Designing a nanobody against a YchJ family protein

The target was a YchJ family protein from Thalassolituus: MARLESSCDSGPCLCPCDSGVAYSECCERYHSGTPAPTPEALMRSRYSAFAMEKSDYLLATWHRDYRPQSLELAADTRWTALSILSTEQGDAVGRVHFVATFCEAGEWLQLEEKSRFEKDGQRWYYLAGEADFRPFSPGRNDPCPCGSDKKWKKCCGR

The starting nanobody, numbered sequentially along its chain, was: QVQLVESGGGLVQAGGSLRLSCAASGFPFRYFDHHWYRQAPGKEREWVAAIIGPMRIIHYADSVKGRFTISRDNAKNTVYLQMNSLKPEDTAVYYCNVERTSLYDEPESYWGQGTQVTVSA

This is the structural model for those sequences.
Amino acid sequence: MARLESSCDSGPCLCPCDSGVAYSECCERYHSGTPAPTPEALMRSRYSAFAMEKSDYLLATWHRDYRPQSLELAADTRWTALSILSTEQGDAVGRVHFVATFCEAGEWLQLEEKSRFEKDGQRWYYLAGEADFRPFSPGRNDPCPCGSDKKWKKCCGR
Amino acid sequence: QVQLVESGGGLVQAGGSLRLSCAASGFPFRYFDHHWYRQAPGKEREWVAAIIGPMRIIHYADSVKGRFTISRDNAKNTVYLQMNSLKPEDTAVYYCNVERTSLYDEPESYWGQGTQVTVSA
């Protein structure tokens, strides 16, 4: 994928979940079968899976009662940032409030979601979330939302 | 001035196919969740299929799994329902619906006028 290759090409292969840590030290273990220990860890691993088009992982970590029949992940979607605003964890239920930034068809957007999670056995599962998404229009001199550390006008806004 | 216009309905023999379209205008199409519903005479409206969010999360009602396919063309602001292996039980008025939930604003929901599908034995 272009995004994953770009991350590797510019330095360590950072995890797409925006943790600041290499993928191999972050979400890879969950994608390989280790149960995510918290709702936040699961949410970050699912974000990484969306960015890496790991549909089987997404479906497998969806609570059975809420699981879609399919995902139609667009190859031209670029997920570039994730901010966790709050988390809440009880014994068997959890919530994560986050904002994700992505680009699709040349348009930059943000998804804000309050996601619900349940633990079944040793594993956390995603149920559903209340979501809002909207256009995101950087100013010319704002940091580029792609994460390059360049200004918008000198990067994706050329 | 939100508009949703369904088309593609009609009369078809059992086992046949139809493709429904829902052309949309007057709202930011790709920010909404897209649904098809149907209502047979004397029955409650029932949900059929959905494409949710920009990730295109797709769900089907059990009664149509494997026979119906929902799809979306953002460039044409159009949602489709390909209906194959039609049965007389699929006879209904089919409605497209768009919904946008918001964390801070009023939720939005809009309905088309419907298109009749009749499947003869």

All structures and binding changes here were computed by a prediction model rather than measured.

The first mutant was M55->L + I57->G, both in the binder's CDR2. M55 had packed against the target's F50, W79 and L111, and I57 against its W62, P68 and L71. For this binder, the pair was predicted to help binding, and it became the running best. L55 kept F50 and W79, G57 only grazed the target, and the neighbouring R56 lost its backbone hydrogen bond to target E72. The lost contacts did not explain a gain, though glycine may have let the loop settle more comfortably.

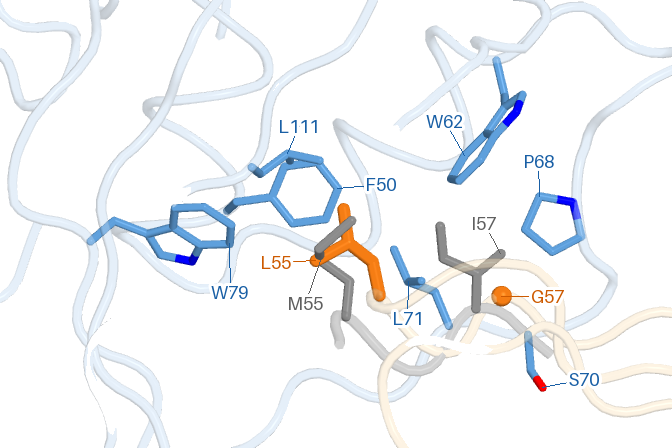
M55->L + I57->G near target F50, W62, P68, L71 and W79, with old side chains gray, new ones orange and target residues blue. Throughout, dashed lines are the polar contacts of just the one model drawn; only those that persist from model to model count as bonds in the text.

S102->E + L103->F altered CDR3. S102 had hydrogen-bonded to target D132, while L103 had packed against the target's E112, K114, E130 and D132 and bonded to D132 through its backbone. The predicted verdict was worsened binding. F103 kept the packing without the backbone bond, and E102 put a negative charge beside D132, probably trading a hydrogen bond for repulsion.

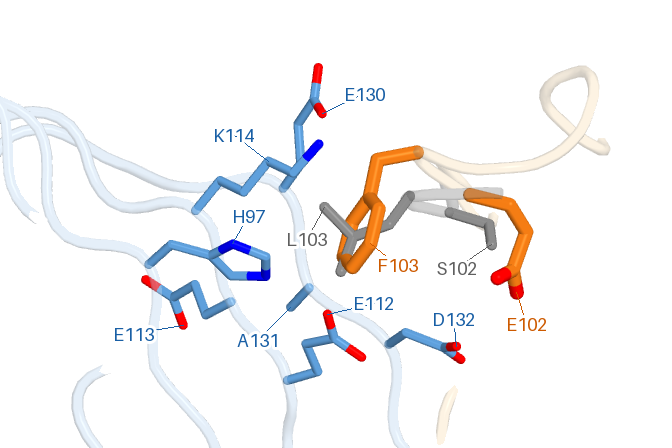
S102->E + L103->F beside target E112, K114, E130 and D132.

Y31->F + L103->A combined that CDR3 leucine with a CDR1 tyrosine that had rested on target L109 and F133. In the model, this mutant seemed to bind less strongly than the running best. F31 kept both partners and added target P135, but A103 reached only E130. The leucine's lost coverage was the likelier cost.

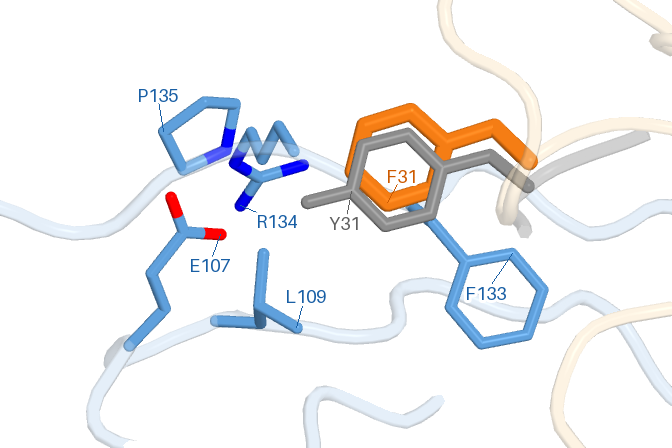
Y31->F beside target L109, F133 and P135.

S102->D + L103->R replaced the two residues that had hydrogen-bonded to target D132. This mutant showed a large loss in predicted affinity. The model could not place it reliably, so there were no new contacts to read. An aspartate facing D132 could have been repelled, and arginine may have fitted the leucine's site poorly.

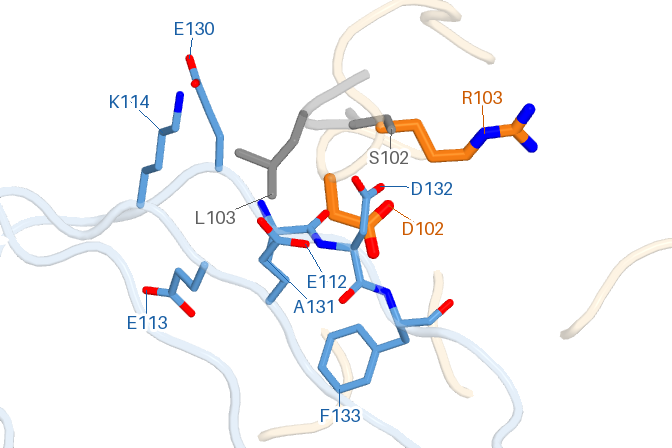
S102->D + L103->R laid onto the earlier design's pose, near target E112, K114, E130 and D132.

In R30->K + H59->Q, the CDR1 arginine had packed and formed a salt bridge with target E107 and hydrogen-bonded to the backbone of target E104. The CDR2 histidine had lain against target P68. The pair was expected to hinder binding. Q59 still met P68, while K30 kept only the salt bridge, perhaps because lysine cannot offer the several hydrogen bonds of a guanidinium group.

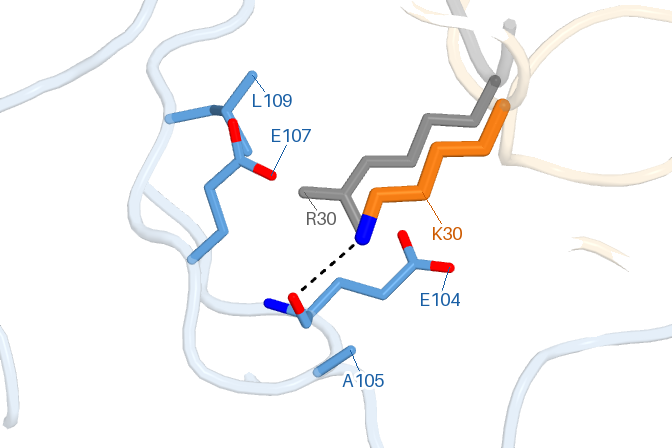
R30->K near target E104 and E107.

P54->Y + I58->M returned to CDR2, where P54 had touched target F133 and I58 had made backbone-to-backbone hydrogen bonds with target Q69 and S70. Predicted binding held steady, and the running best stayed in place. Y54 added target L111, and M58 kept the backbone bonds while reaching target L71 and E72. Binder L55, however, exchanged W79 for W62, so gains and losses may have cancelled.

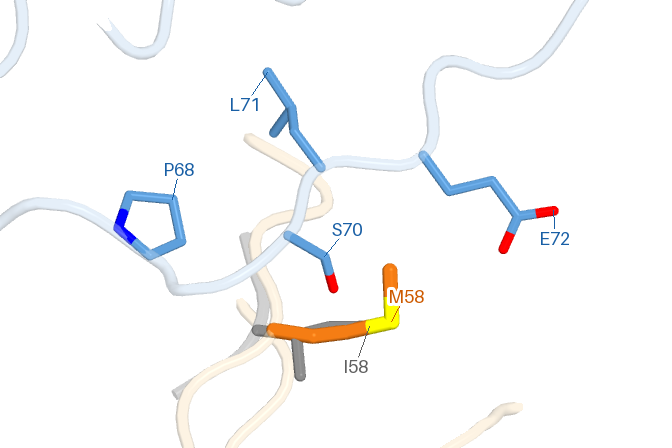
I58->M beside target S70, L71 and E72.

R56->Q + L103->R replaced a CDR2 arginine that only brushed target L71, along with the leucine spanning target E112, K114, E130 and D132. The mutant was predicted to bind far less strongly than the running best. Q56 remained peripheral, and R103 made only faint contact with target E130 and A131. Both mutants carrying R103 had now fared very poorly, suggesting that a positive charge could not replace compact packing here, despite the acidic surroundings.

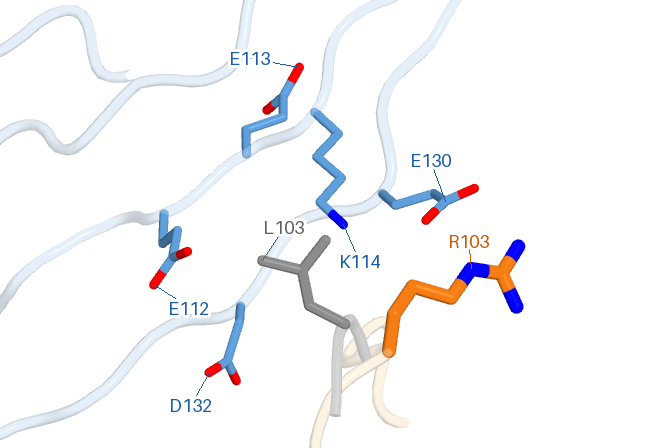
L103->R near target E112, K114, E130 and D132.

L55->Y + G57->Y put two rings into CDR2. L55 had packed on target F50 and W79, and G57 had skimmed target P68, S70 and L71. The result was a loss in computed affinity. Y55 added target L111 and Y57 met target F50, W62 and L71, but binder Y60 stopped packing on target Q69. The added bulk may have shifted the neighbouring strand.

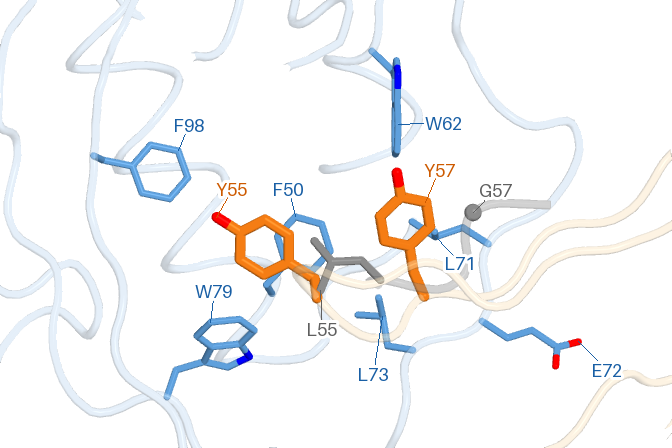
L55->Y + G57->Y among target F50, W62, L71 and W79.

In I58->T + Y104->K, the isoleucine had been bonded through its backbone to target Q69 and S70, and the CDR3 tyrosine had packed and hydrogen-bonded with target E112. This combination was predicted to hinder binding. T58 gained hydrogen bonds to S70, but K104 left E112 and hardly reached target D132. Losing the tyrosine's ring and hydroxyl probably outweighed the new bonds.

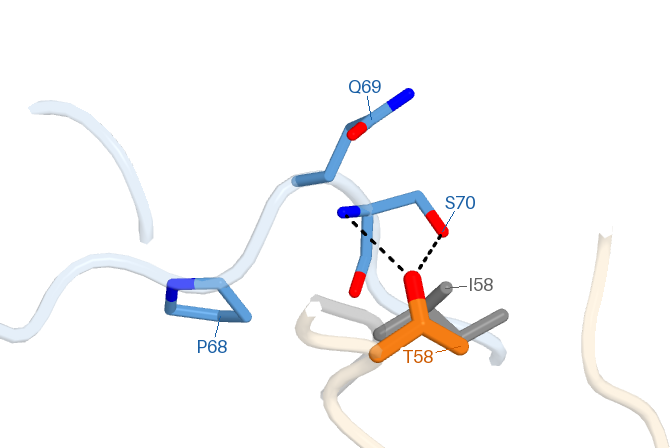
I58->T beside target P68, Q69 and S70.

G57->R + I58->Y enlarged the lightly touching glycine and its neighbour, whose backbone paired with target Q69 and S70. The modelled verdict was worsened binding. R57 packed on target W62, P68 and L71, and Y58 hydrogen-bonded to target E72, yet binder Y60 again lost its packing on Q69. As with Y57, a large residue at this position may have disturbed the fit nearby.

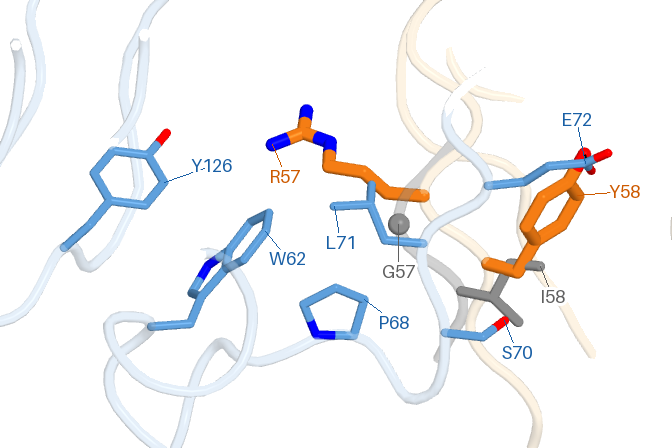
G57->R + I58->Y near target W62, P68, L71 and E72.

I52->K + R56->G changed two more CDR2 residues. I52 had no lasting contact with the target, and R56 only brushed its L71. This mutant was predicted to bind far more strongly and became the running best. K52 made no lasting contact either, and G56 just grazed target W62, P68 and L71, so contacts did not explain the gain. A second glycine might have eased the turn, or lysine might have suited the target's acidic residues from a distance, but neither mutation was tested alone.

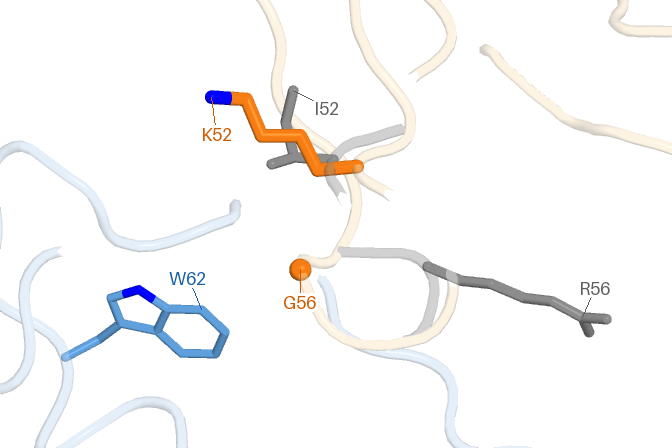
I52->K + R56->G near target W62, with the old binder laid onto the new pose.

T101->L + Y104->F removed two CDR3 hydroxyls. T101 had packed on target E130 and hydrogen-bonded to the backbone of target A131, while Y104 had bonded to target E112. Predicted affinity fell relative to the new running best. L101 scarcely touched A131, and F104 kept its packing on E112 without the bond. This polar stretch of the target apparently favored hydrogen-bond donors over extra hydrophobicity.

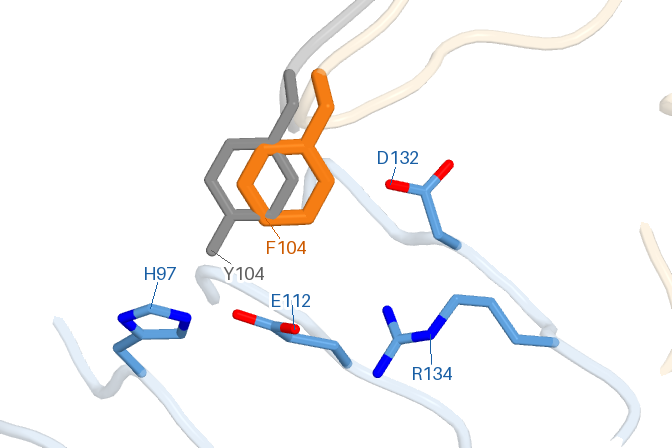
Y104->F near target H97, E112 and D132.

I58->A + S102->I changed the residue paired with target Q69 and S70 and the serine bonded to target D132. For this binder, the pair was expected to weaken binding. A58 kept both backbone bonds, which need no particular side chain, whereas I102 only skimmed target A131 and D132. The missing serine hydroxyl was a plausible cause, although trimming position 58 could also have mattered.

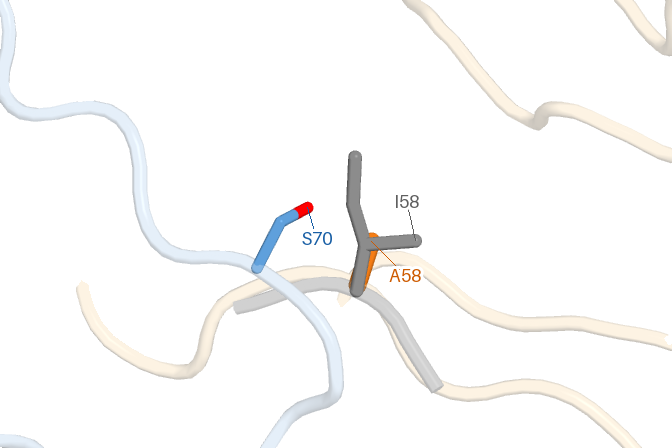
I58->A beside target S70.

In P54->E + L103->T, the proline had lain against target F133, and the leucine had covered target E112, K114, E130, A131 and D132. The predicted verdict was much worse binding. E54 kept F133 but came close to target E104, and binder L55 lost a contact with F133. T103 gained a hydrogen bond to D132 but no longer packed on E130, A131 or D132. Charge repulsion and reduced packing could both have contributed.

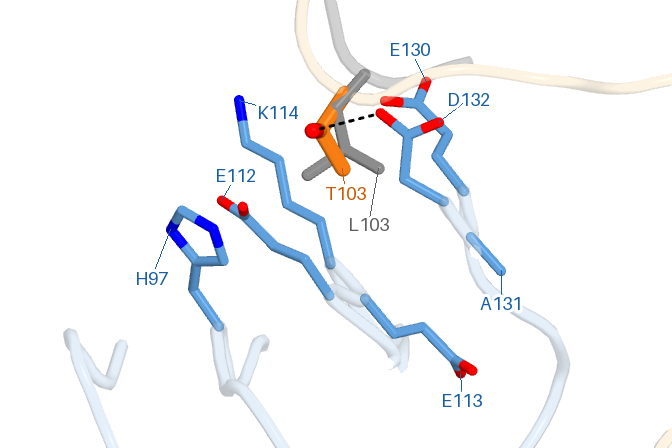
L103->T near target E112, K114, E130 and D132.

Y31->R + L55->S replaced two residues on the target's hydrophobic surface, Y31 against L109 and F133, and L55 against F50, W79 and F133. The mutant seemed, in the model, to bind less strongly than the running best. R31 kept its partners and added a salt bridge to target E107, but S55 left all three aromatics and touched only target W62. Serine was probably too small and polar for that site.

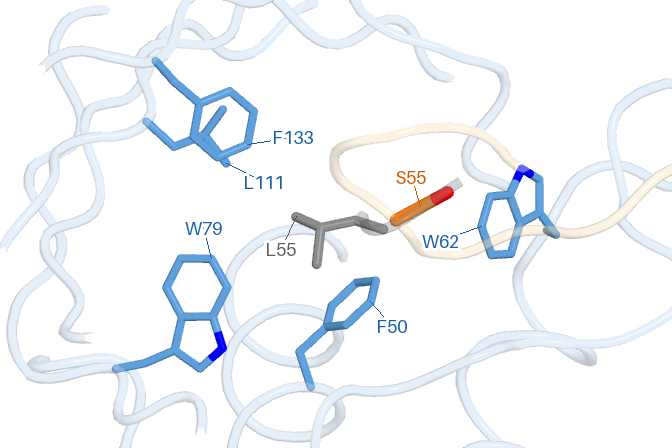
L55->S among target F50, W62, W79 and F133.

The best design overall carried I52->K + M55->L + R56->G + I57->G. It was predicted to bind far better than the starting nanobody, with a confidently modelled interface.

Its sequence was: QVQLVESGGGLVQAGGSLRLSCAASGFPFRYFDHHWYRQAPGKEREWVAAIKGPLGGIHYADSVKGRFTISRDNAKNTVYLQMNSLKPEDTAVYYCNVERTSLYDEPESYWGQGTQVTVSA

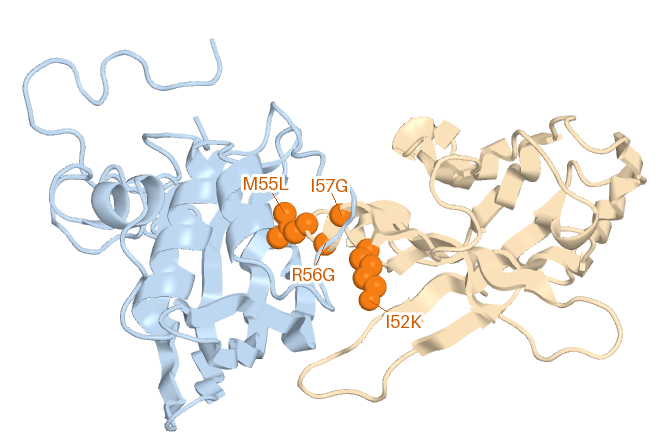
The whole final complex, with the target pale blue, the binder pale orange and side chains differing from the start as orange spheres.

Because mutations came in pairs, the preferences of single positions remain inferences. In CDR2, the predictions favored a medium hydrophobic residue, L55, against target F50, W79 and F133, followed by glycines at 56 and 57, with K52 alongside. Binder Y31 and P54 also covered F133. The backbone of binder position 58 paired with target Q69 and S70, supported by binder H59 on P68 and binder Y60 and K65 on Q69.

In CDR3, the predictions favored hydroxyl-bearing residues around one leucine. Binder T101 bonded to the backbone of target A131, S102 to target D132 and Y104 to target E112, while R100 formed a salt bridge with D132. L103 packed across the strands between them, and every mutant that replaced it fared worse. The predictions argued against acidic side chains near target D132 or E104, arginine at binder position 103, bulk at 57 and a small polar residue at 55.